# Nanobody substitutions against a carboxymuconolactone decarboxylase-like domain

A surface that mixes oily side chains with charges and exposed backbone poses a chemical problem: a binder must cover the nonpolar parts without depriving polar groups of partners. The site on this carboxymuconolactone decarboxylase-like domain-containing protein was such a surface, formed mostly by helices with a few loop residues. The binder was a nanobody of 116 residues.

Target sequence: MESLKEISPDFARYLIEFPFGDIYARPGLDLRQREIATIAALTALGNARPQLEVHIAAGLNVGLSQQEIIEIVMQMAVYAGFPAAINGLNAAKTVFDRHPTS

Starting nanobody: EVQLVESGGGLVQAGGSLGLSCSASGLTIRTYVMGWYRQAPGKQREFVARILDNGNTNYADTVKGRFTISRDNAKNTVYLQMNSLKPEDTAVYYCSSVRAPYLKYWGQGTLVTVSS

Predicted complex (target, then binder):
């Protein structure tokens, strides 16, 4: 986040304001459900590991368990294949190792 | 500017009770997960309790059954009721709010001292 502010303060602001100020604040889904959808999408994309790690940590912060995150990522093997799911599980392990039990 | 201001800390005897509050300004807590963390001298900050935007609560195992988190969205305030306090509960208690990556805020902290 800090490096983005150095390169483009406006982009760093937009990255917070639209997805997290506007979309995440809409009624209809709670924050757990928002992060379930985001983790699934980033796992399936397969090319956004830094953002996937950020959102796995965010999922823990809004009340997802480690087990729930594993289930979300594993489910993506069905739709994005085992390589994407393996990469997602490795990303999750990296975050769990850095994120002491809450 | 977002501010979280804790109050209610102090000295209490082991076995006693203490209520903390956290008043928020610059954000509306209704759409945030609100929480309490604590940091004892020489230790890392640790999770205590959180109350989700949907109202569900989670507690650290070390405080389950003794601490209760609640929120009053109309007053923009979150509370931590601490009962059956132990010397191990001595710490600076921090209020937190989080909605998403990069939308996370901390209070200044309030000191709770539990004497034996």
């Amino acid at each position: 986040m800090e490096s983005l502010k150095e390169i483009s303060p406006d982009f760093a602001r937009y990255l917070i304001e639209f997805p997290f100020g506007d979309i995440y604040a809409r009624p209809g889904l709670d924050l757990r459900q928002r992060e379930i959808a985001t983790i699934a999408a980033l796992t399936a994309l397969g090319n956004a590991r830094p953002q996937l790690e950020v959102h796995i940590a965010a999922g823990l912060n809004v009340g997802l368990s480690q087990q729930e995150i594993i289930e979300i990522v594993m489910q993506m093997a069905v739709y994005a294949g085992f390589p994407a799911a393996i990469n997602g599980l490795n990303a999750a392990k990296t975050v769990f190792d850095r994120h002491p039990t809450s | 500017e977002v501010q979280l201001v804790e109050s209610g800390g102090g000295l209490v005897q082991a076995g006693g009770s203490l209520g903390l509050s956290c008043s928020a300004s610059g954000l509306t807590i209704r759409t945030y997960v609100m929480g309490w963390y604590r940091q004892a001298p020489g230790k890392q900050r640790e999770f205590v309790a959180r109350i989700l935007d949907n109202g569900n609560t989670n507690y650290a195992d070390t405080v389950k059954g003794r601490f209760t988190i609640s929120r009053d969205n109309a007053k923009n305030t979150v509370y931590l009721q601490m009962n059956s306090l132990k010397p191990e509960d001595t710490a600076v208690y921090y209020c937190s709010s989080v909605r998403a990556p990069y939308l996370k805020y901390w209070g200044q902290g309030t000191l709770v001292t539990v004497s034996s």

Nothing here was measured: every structure and outcome came from computational prediction. Residues are numbered sequentially along each chain, not by an antibody scheme. Each variant carried one substitution and was compared with the best design so far, initially the starting nanobody.

## 1. N56R

Asn56, in the binder's CDR2, had no consistent contact with the target. With arginine there, the modelled interaction got weaker. The new side chain lay near the target's Arg32, so repulsion between positive charges was the likely cause.

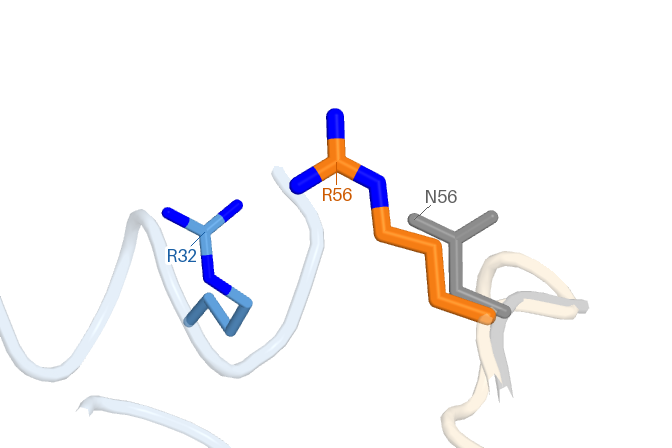
N56R near target Arg32, with the old side chain in gray, the new one in orange and target residues in blue. In every panel, a dashed line is a polar contact in that particular model; the text counts only contacts that most of the models share.

## 2. D53F

The binder's Asp53, also in CDR2, rested against target Asp30 and Leu31 and hydrogen-bonded to the Leu31 backbone. Phenylalanine made binding far less likely, by the model. The variant could not be placed reliably, perhaps because a bulky ring has no polar group to offer that backbone.

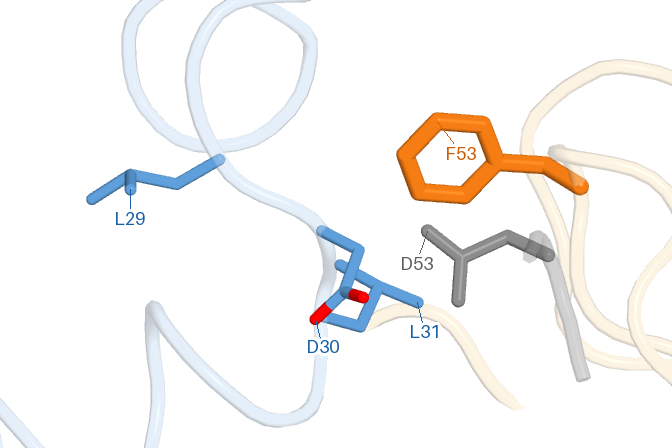
D53F beside target Leu29, Asp30 and Leu31.

## 3. R99Y

In CDR3, the binder's Arg99 lay against target Tyr24 and Leu31 and formed a hydrogen bond to the backbone of Phe20. The modelled interaction became much weaker with tyrosine, and no dependable pose emerged. A rigid ring probably could not follow arginine's path to the backbone carbonyl.

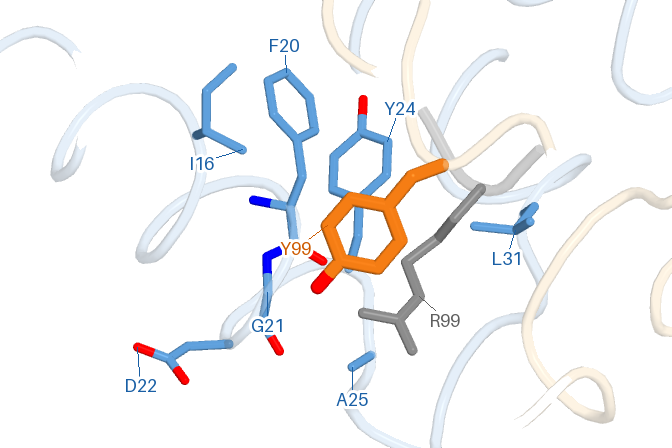
R99Y among target Phe20, Tyr24, Leu31 and neighbours.

## 4. R99S

Serine replaced the same arginine, the binder's link to target Phe20, Tyr24 and Leu31. By the model, this variant was far less likely to bind, and its position was uncertain. Serine can donate a hydrogen bond but was presumably too short to reach or to cover the nonpolar surface.

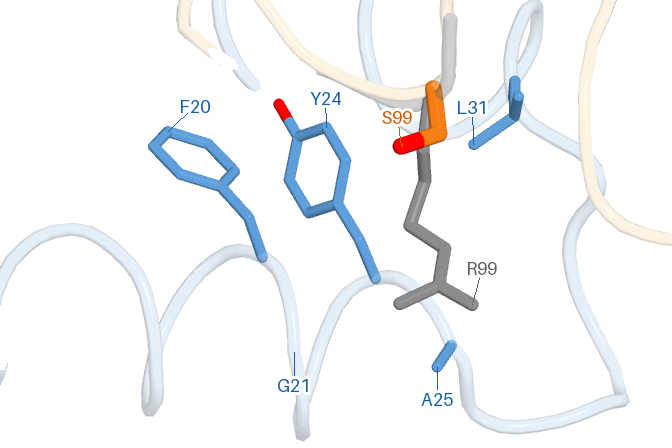
R99S with target Phe20, Gly21, Tyr24, Ala25 and Leu31.

## 5. L52I

The binder's Leu52, in CDR2, sat against target Arg32 and Gly63. Its isomer isoleucine weakened the modelled interaction. Branching nearer the backbone may have altered the fit, but without a trustworthy pose the contacts offered no explanation.

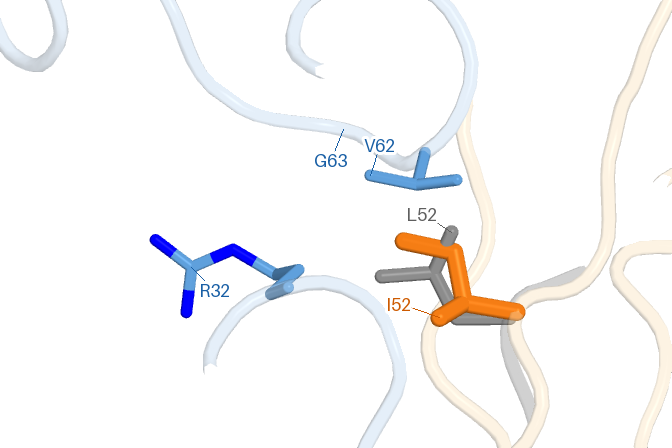
L52I beside target Arg32, Val62 and Gly63.

## 6. P101I

Pro101 in the binder's CDR3 nestled among target Phe20, Val54, His55 and Ala58. Changing it to isoleucine left a much weaker modelled interaction and no reliable pose. Isoleucine is also nonpolar, so proline's compact shape or its restraint of the loop probably mattered.

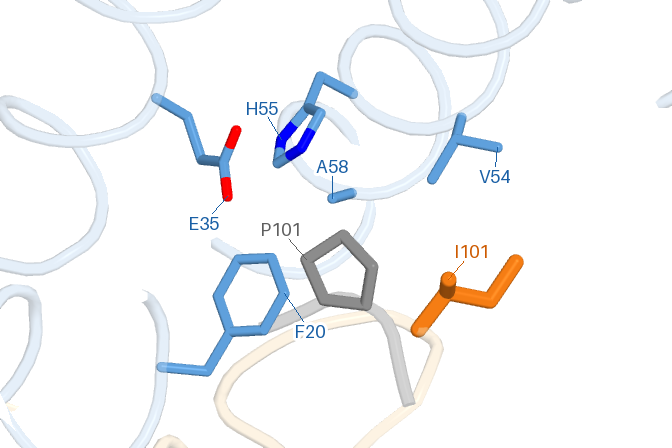
P101I among target Phe20, Val54, His55 and Ala58.

## 7. P101Y

Tyrosine took the place of the same proline, between target Phe20, Val54, His55 and Ala58. Binding became far less likely, by the model, which settled on no clear arrangement. Like isoleucine, tyrosine adds bulk and frees the backbone, and either effect could have been responsible.

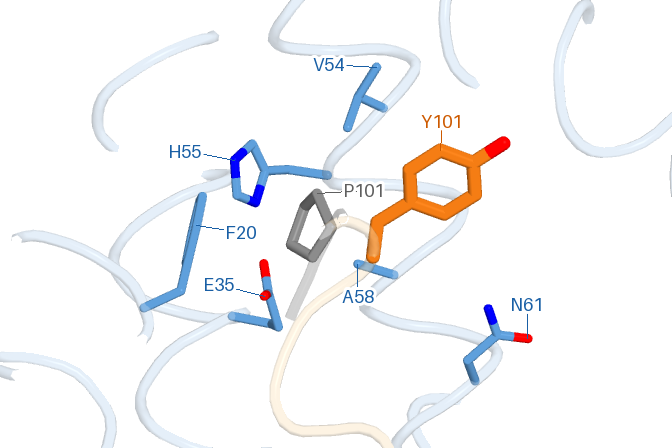
P101Y with target Phe20, Val54, His55, Ala58 and neighbours.

## 8. L52W

The binder's Leu52, which contacted target Arg32 and Gly63, became tryptophan. The modelled interaction was weaker, and the pose was in doubt. The large indole may have been hard to accommodate where leucine already reached the target.

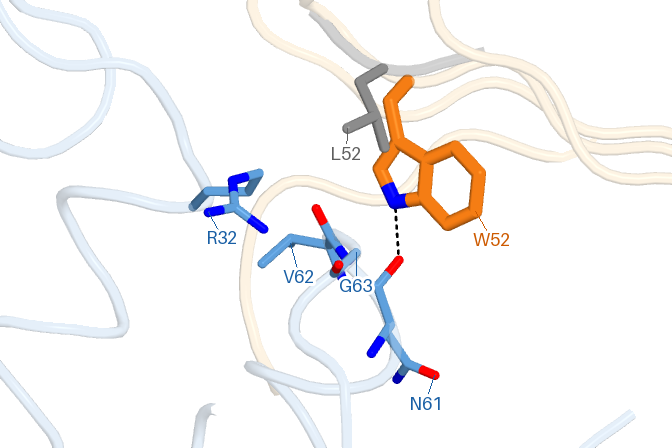
L52W beside target Arg32, Asn61, Val62 and Gly63.

## 9. Y102E

The binder's CDR3 residue Tyr102 covered target Met1, Ile16 and Phe20. With glutamate, the nanobody was much less likely to bind, by the model, and had no well-defined placement. A carboxylate is costly to strip of water, and these nonpolar residues presumably offered little in return.

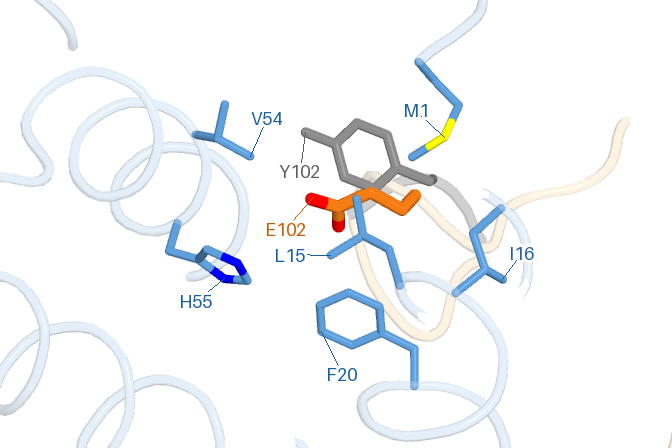
Y102E near target Met1, Ile16, Phe20 and neighbours.

## 10. N58Q

Asn58, in the binder's CDR2, only grazed target Gly63. With glutamine, the modelled interaction got stronger. Gln58 lay against Gly63 and hydrogen-bonded to its backbone, suggesting that one extra methylene brought the amide within reach. This variant became the best design so far, and N58Q was carried forward.

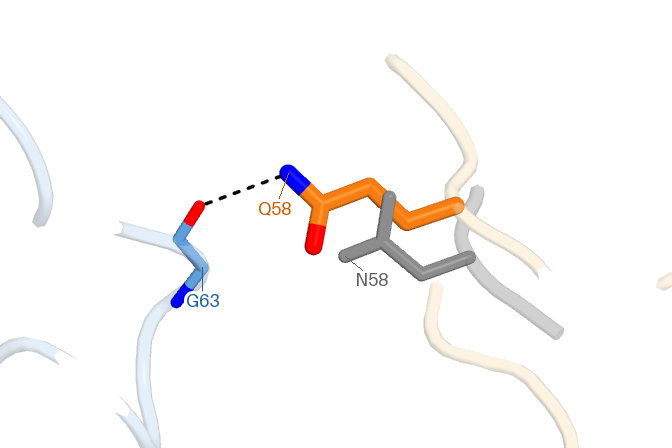
N58Q beside target Gly63.

## 11. R99N

In this background, the binder's Arg99 touched target Leu31 and still bonded to the Phe20 backbone. Asparagine made binding less likely, by the model. Asn99 kept the Leu31 contact but not the hydrogen bond, while binder Tyr102 gained a contact with target Val54. Like serine, asparagine probably lacked the necessary reach.

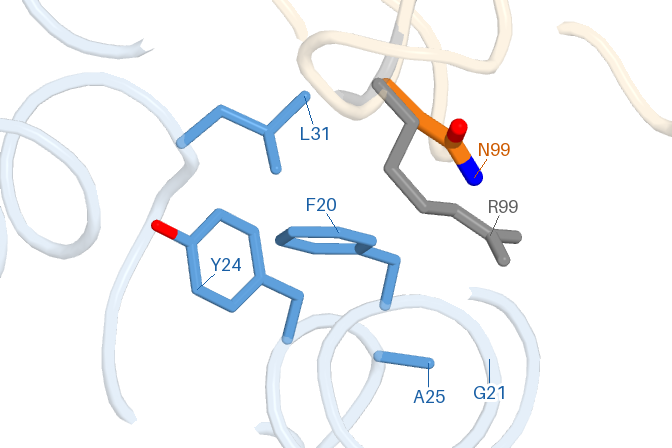
R99N with target Phe20, Leu31 and neighbours.

## 12. D53A

Alanine replaced the binder's Asp53, which met target Asp30 and Leu31 and bonded to the latter's backbone. The modelled interaction weakened sharply, leaving no credible pose. Since a small residue fared as poorly as phenylalanine, loss of the carboxylate seemed a better explanation than crowding alone.

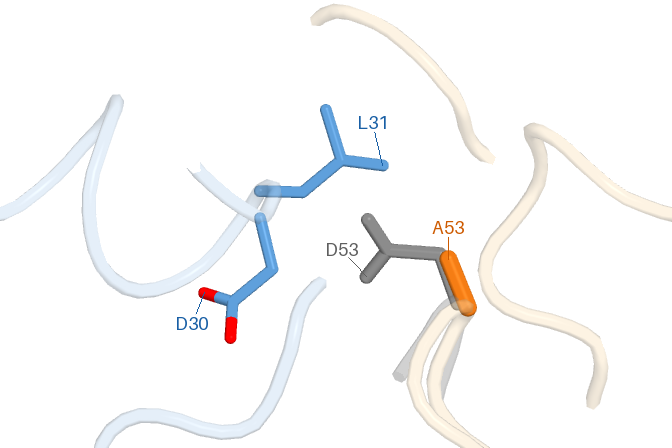
D53A, laid onto the earlier design's pose, with target Asp30 and Leu31.

## 13. D53M

The same aspartate, against target Asp30 and the Leu31 backbone, was exchanged for methionine. This nanobody was far less likely to bind, by the model, and its placement was unresolved. Small, flexible and aromatic replacements had now fared alike, pointing to a need for aspartate's hydrogen bonding.

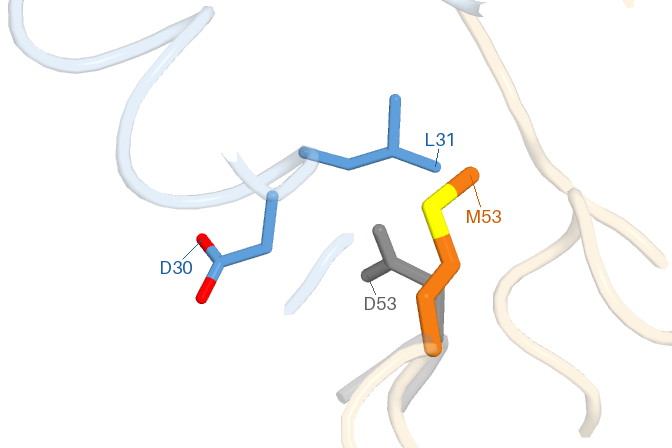
D53M, overlaid on the earlier design's pose, with target Asp30 and Leu31.

## 14. A100G

Ala100, in the binder's CDR3, pressed against target Phe20 and Tyr24. Removing its methyl group strengthened the modelled interaction.

Gly100 only brushed target Phe20, Tyr24, Glu35 and Ala58. Elsewhere, binder Val33 gained a contact with target Leu31, and binder Arg99 with target Ala25, although binder Asp53 now lay close to the like charge of target Asp30. Glycine's small size or backbone freedom may have let the surrounding residues settle more closely. The variant, carrying N58Q and A100G, became the best design so far.

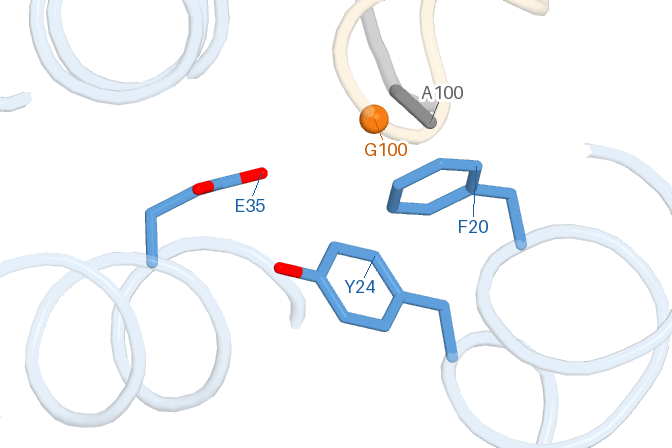
A100G beside target Phe20, Tyr24 and Glu35.

## 15. V98F

The binder's Val98, in CDR3, made only glancing contact with target Leu31, Asn61 and Val62. Phenylalanine gave a weaker modelled interaction. The ring did lie against target Ala58, Asn61 and Val62, but binder Val33, Arg50 and Arg99 lost contacts with target Leu31, Gly63 and Ala25, respectively. The added bulk apparently gained local packing at its neighbours' expense.

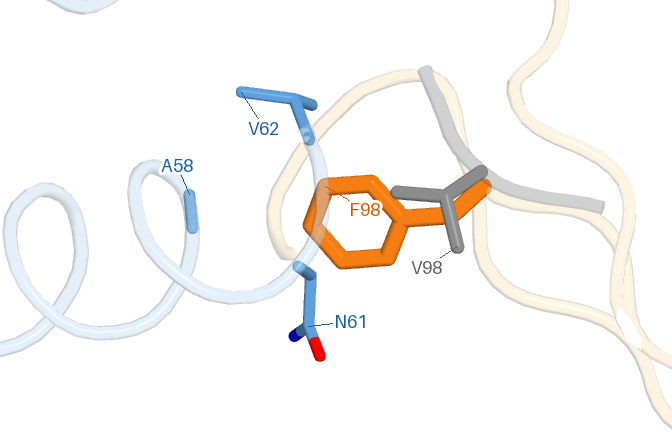
V98F against target Ala58, Asn61 and Val62.

## 16. L52I

Isoleucine was tried again at binder position 52, where leucine now rested on target Arg32 alone. The modelled interaction was essentially unchanged. Ile52 kept the Arg32 contact, and the contacts did not clearly explain why it was tolerated here but not in the starting nanobody. Leucine was retained.

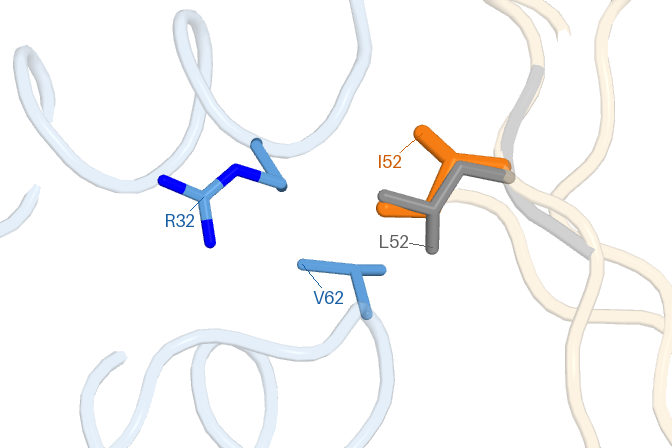
L52I beside target Arg32 and Val62.

## 17. Y32D

Tyr32, in the binder's CDR1, lightly touched target Leu31. Aspartate made the nanobody much less likely to bind, by the model. Asp32 touched Leu31 just as lightly and binder Tyr102 gained target Val54, but binder Arg99 lost its bond to the target's Phe20 backbone. The effect was probably indirect: the ring may have supported CDR3, or the new negative charge may have diverted Arg99.

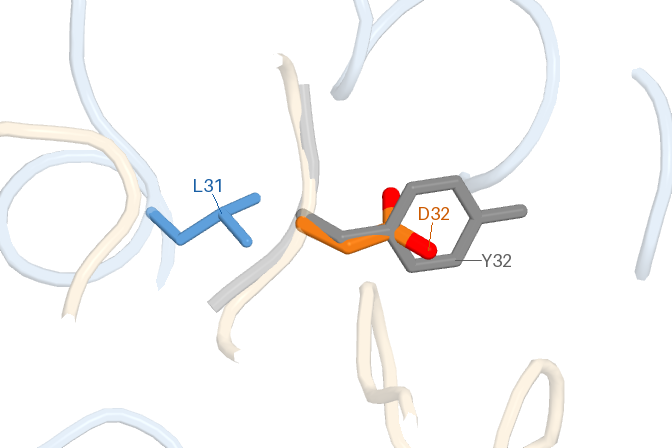
Y32D near target Leu31.

## 18. R99Y

Tyrosine was revisited at binder position 99, where arginine now contacted target Tyr24, Ala25 and Leu31 and bonded to the Phe20 backbone. The modelled interaction again became much weaker.

This time Tyr99 lay against target Phe20, Tyr24 and Leu31, bonding instead to the Ala25 backbone. Binder Tyr102 gained target Leu15 and Val54, and binder Lys104 bonded to target Asn61. However, binder Val33 lost target Leu31, binder Leu103 lost target Phe20, and binder Arg50 lost its bond to the Asn61 backbone. The new contacts apparently could not compensate for the original fit.

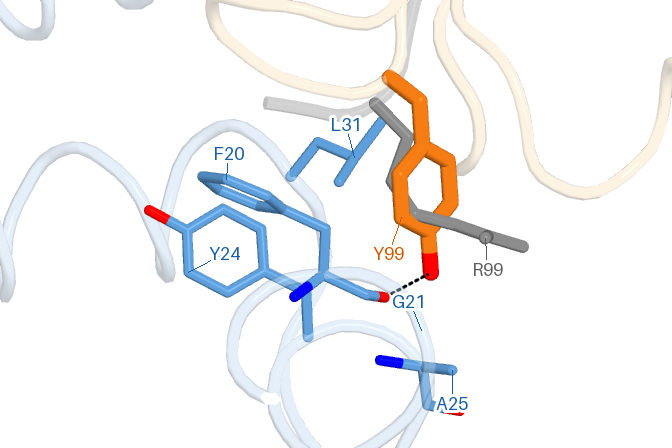
R99Y with target Phe20, Gly21, Tyr24, Ala25 and Leu31.

## 19. Q58N

The binder's Gln58, which touched target Gly63 and bonded to its backbone, was returned to asparagine while Gly100 stayed. By the model, binding became far less likely.

Asn58 had no lasting target contact. Binder Val33 lost target Leu31 and Val62, and binder Arg50 lost its bond to the Asn61 backbone. Binder Leu52 and Tyr102 gained target Val62 and Val54, respectively, and binder Arg99 bonded to the target's Gly21 backbone. These shifts suggested that glutamine's reach helped hold the wider interface in place, so Gln58 was kept.

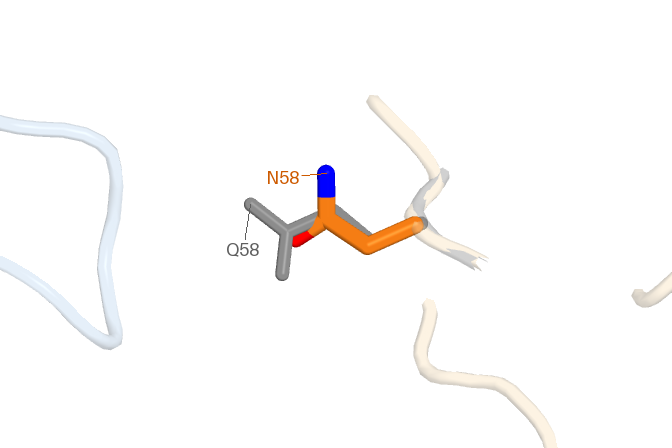
Q58N, with the old binder laid onto the new pose and no target residue near enough to be drawn.

## The final design

The best design overall was variant 14, combining N58Q and A100G. Its modelled interaction was much stronger than that of the starting nanobody, and its interface was predicted with confidence.

Final nanobody: EVQLVESGGGLVQAGGSLGLSCSASGLTIRTYVMGWYRQAPGKQREFVARILDNGNTQYADTVKGRFTISRDNAKNTVYLQMNSLKPEDTAVYYCSSVRGPYLKYWGQGTLVTVSS

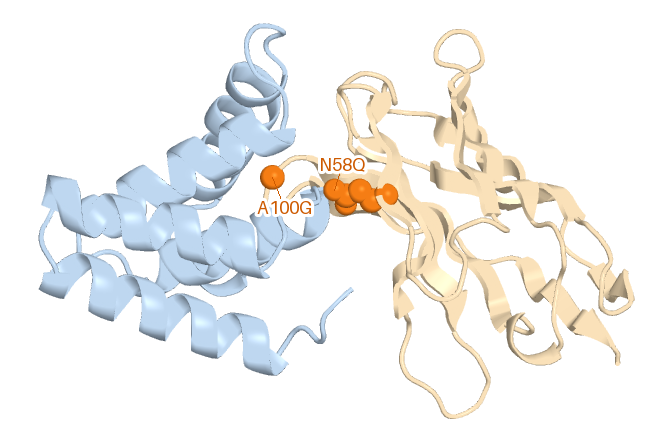
The whole final complex, with the target in pale blue, the binder in pale orange and the side chains that differ from the start as orange spheres.

## What this target wants from a binder

The predictions favored a nonpolar CDR3 surface around target Phe20. Binder Pro101 supplied a compact ring beside target Val54, His55 and Ala58, while binder Tyr102 and Leu103 covered target Ile16 and Phe20. Glycine was preferred to alanine at binder position 100.

They also favored polar side chains of the right length to reach the target's backbone: binder Arg99 to Phe20, Asp53 to Leu31 and Gln58 to Gly63. Asp53 was preferred to every nonpolar replacement tried, despite its nearness to target Asp30. Binder Arg50 and Asn54 added hydrogen bonds to the target's Asn61 backbone and to Asp30, and binder Val33 and Phe47 added packing, though none of these was varied. Position 52 suited leucine or, in the later background, isoleucine.

By the model, the changes to avoid in the binder were larger residues at positions 52, 98 and 101, acidic replacements for Tyr32 or Tyr102, shorter or aromatic replacements for Arg99, and a positive charge at position 56 near the target's Arg32. New contacts at one position were no guarantee of a stronger predicted interaction when others were lost nearby.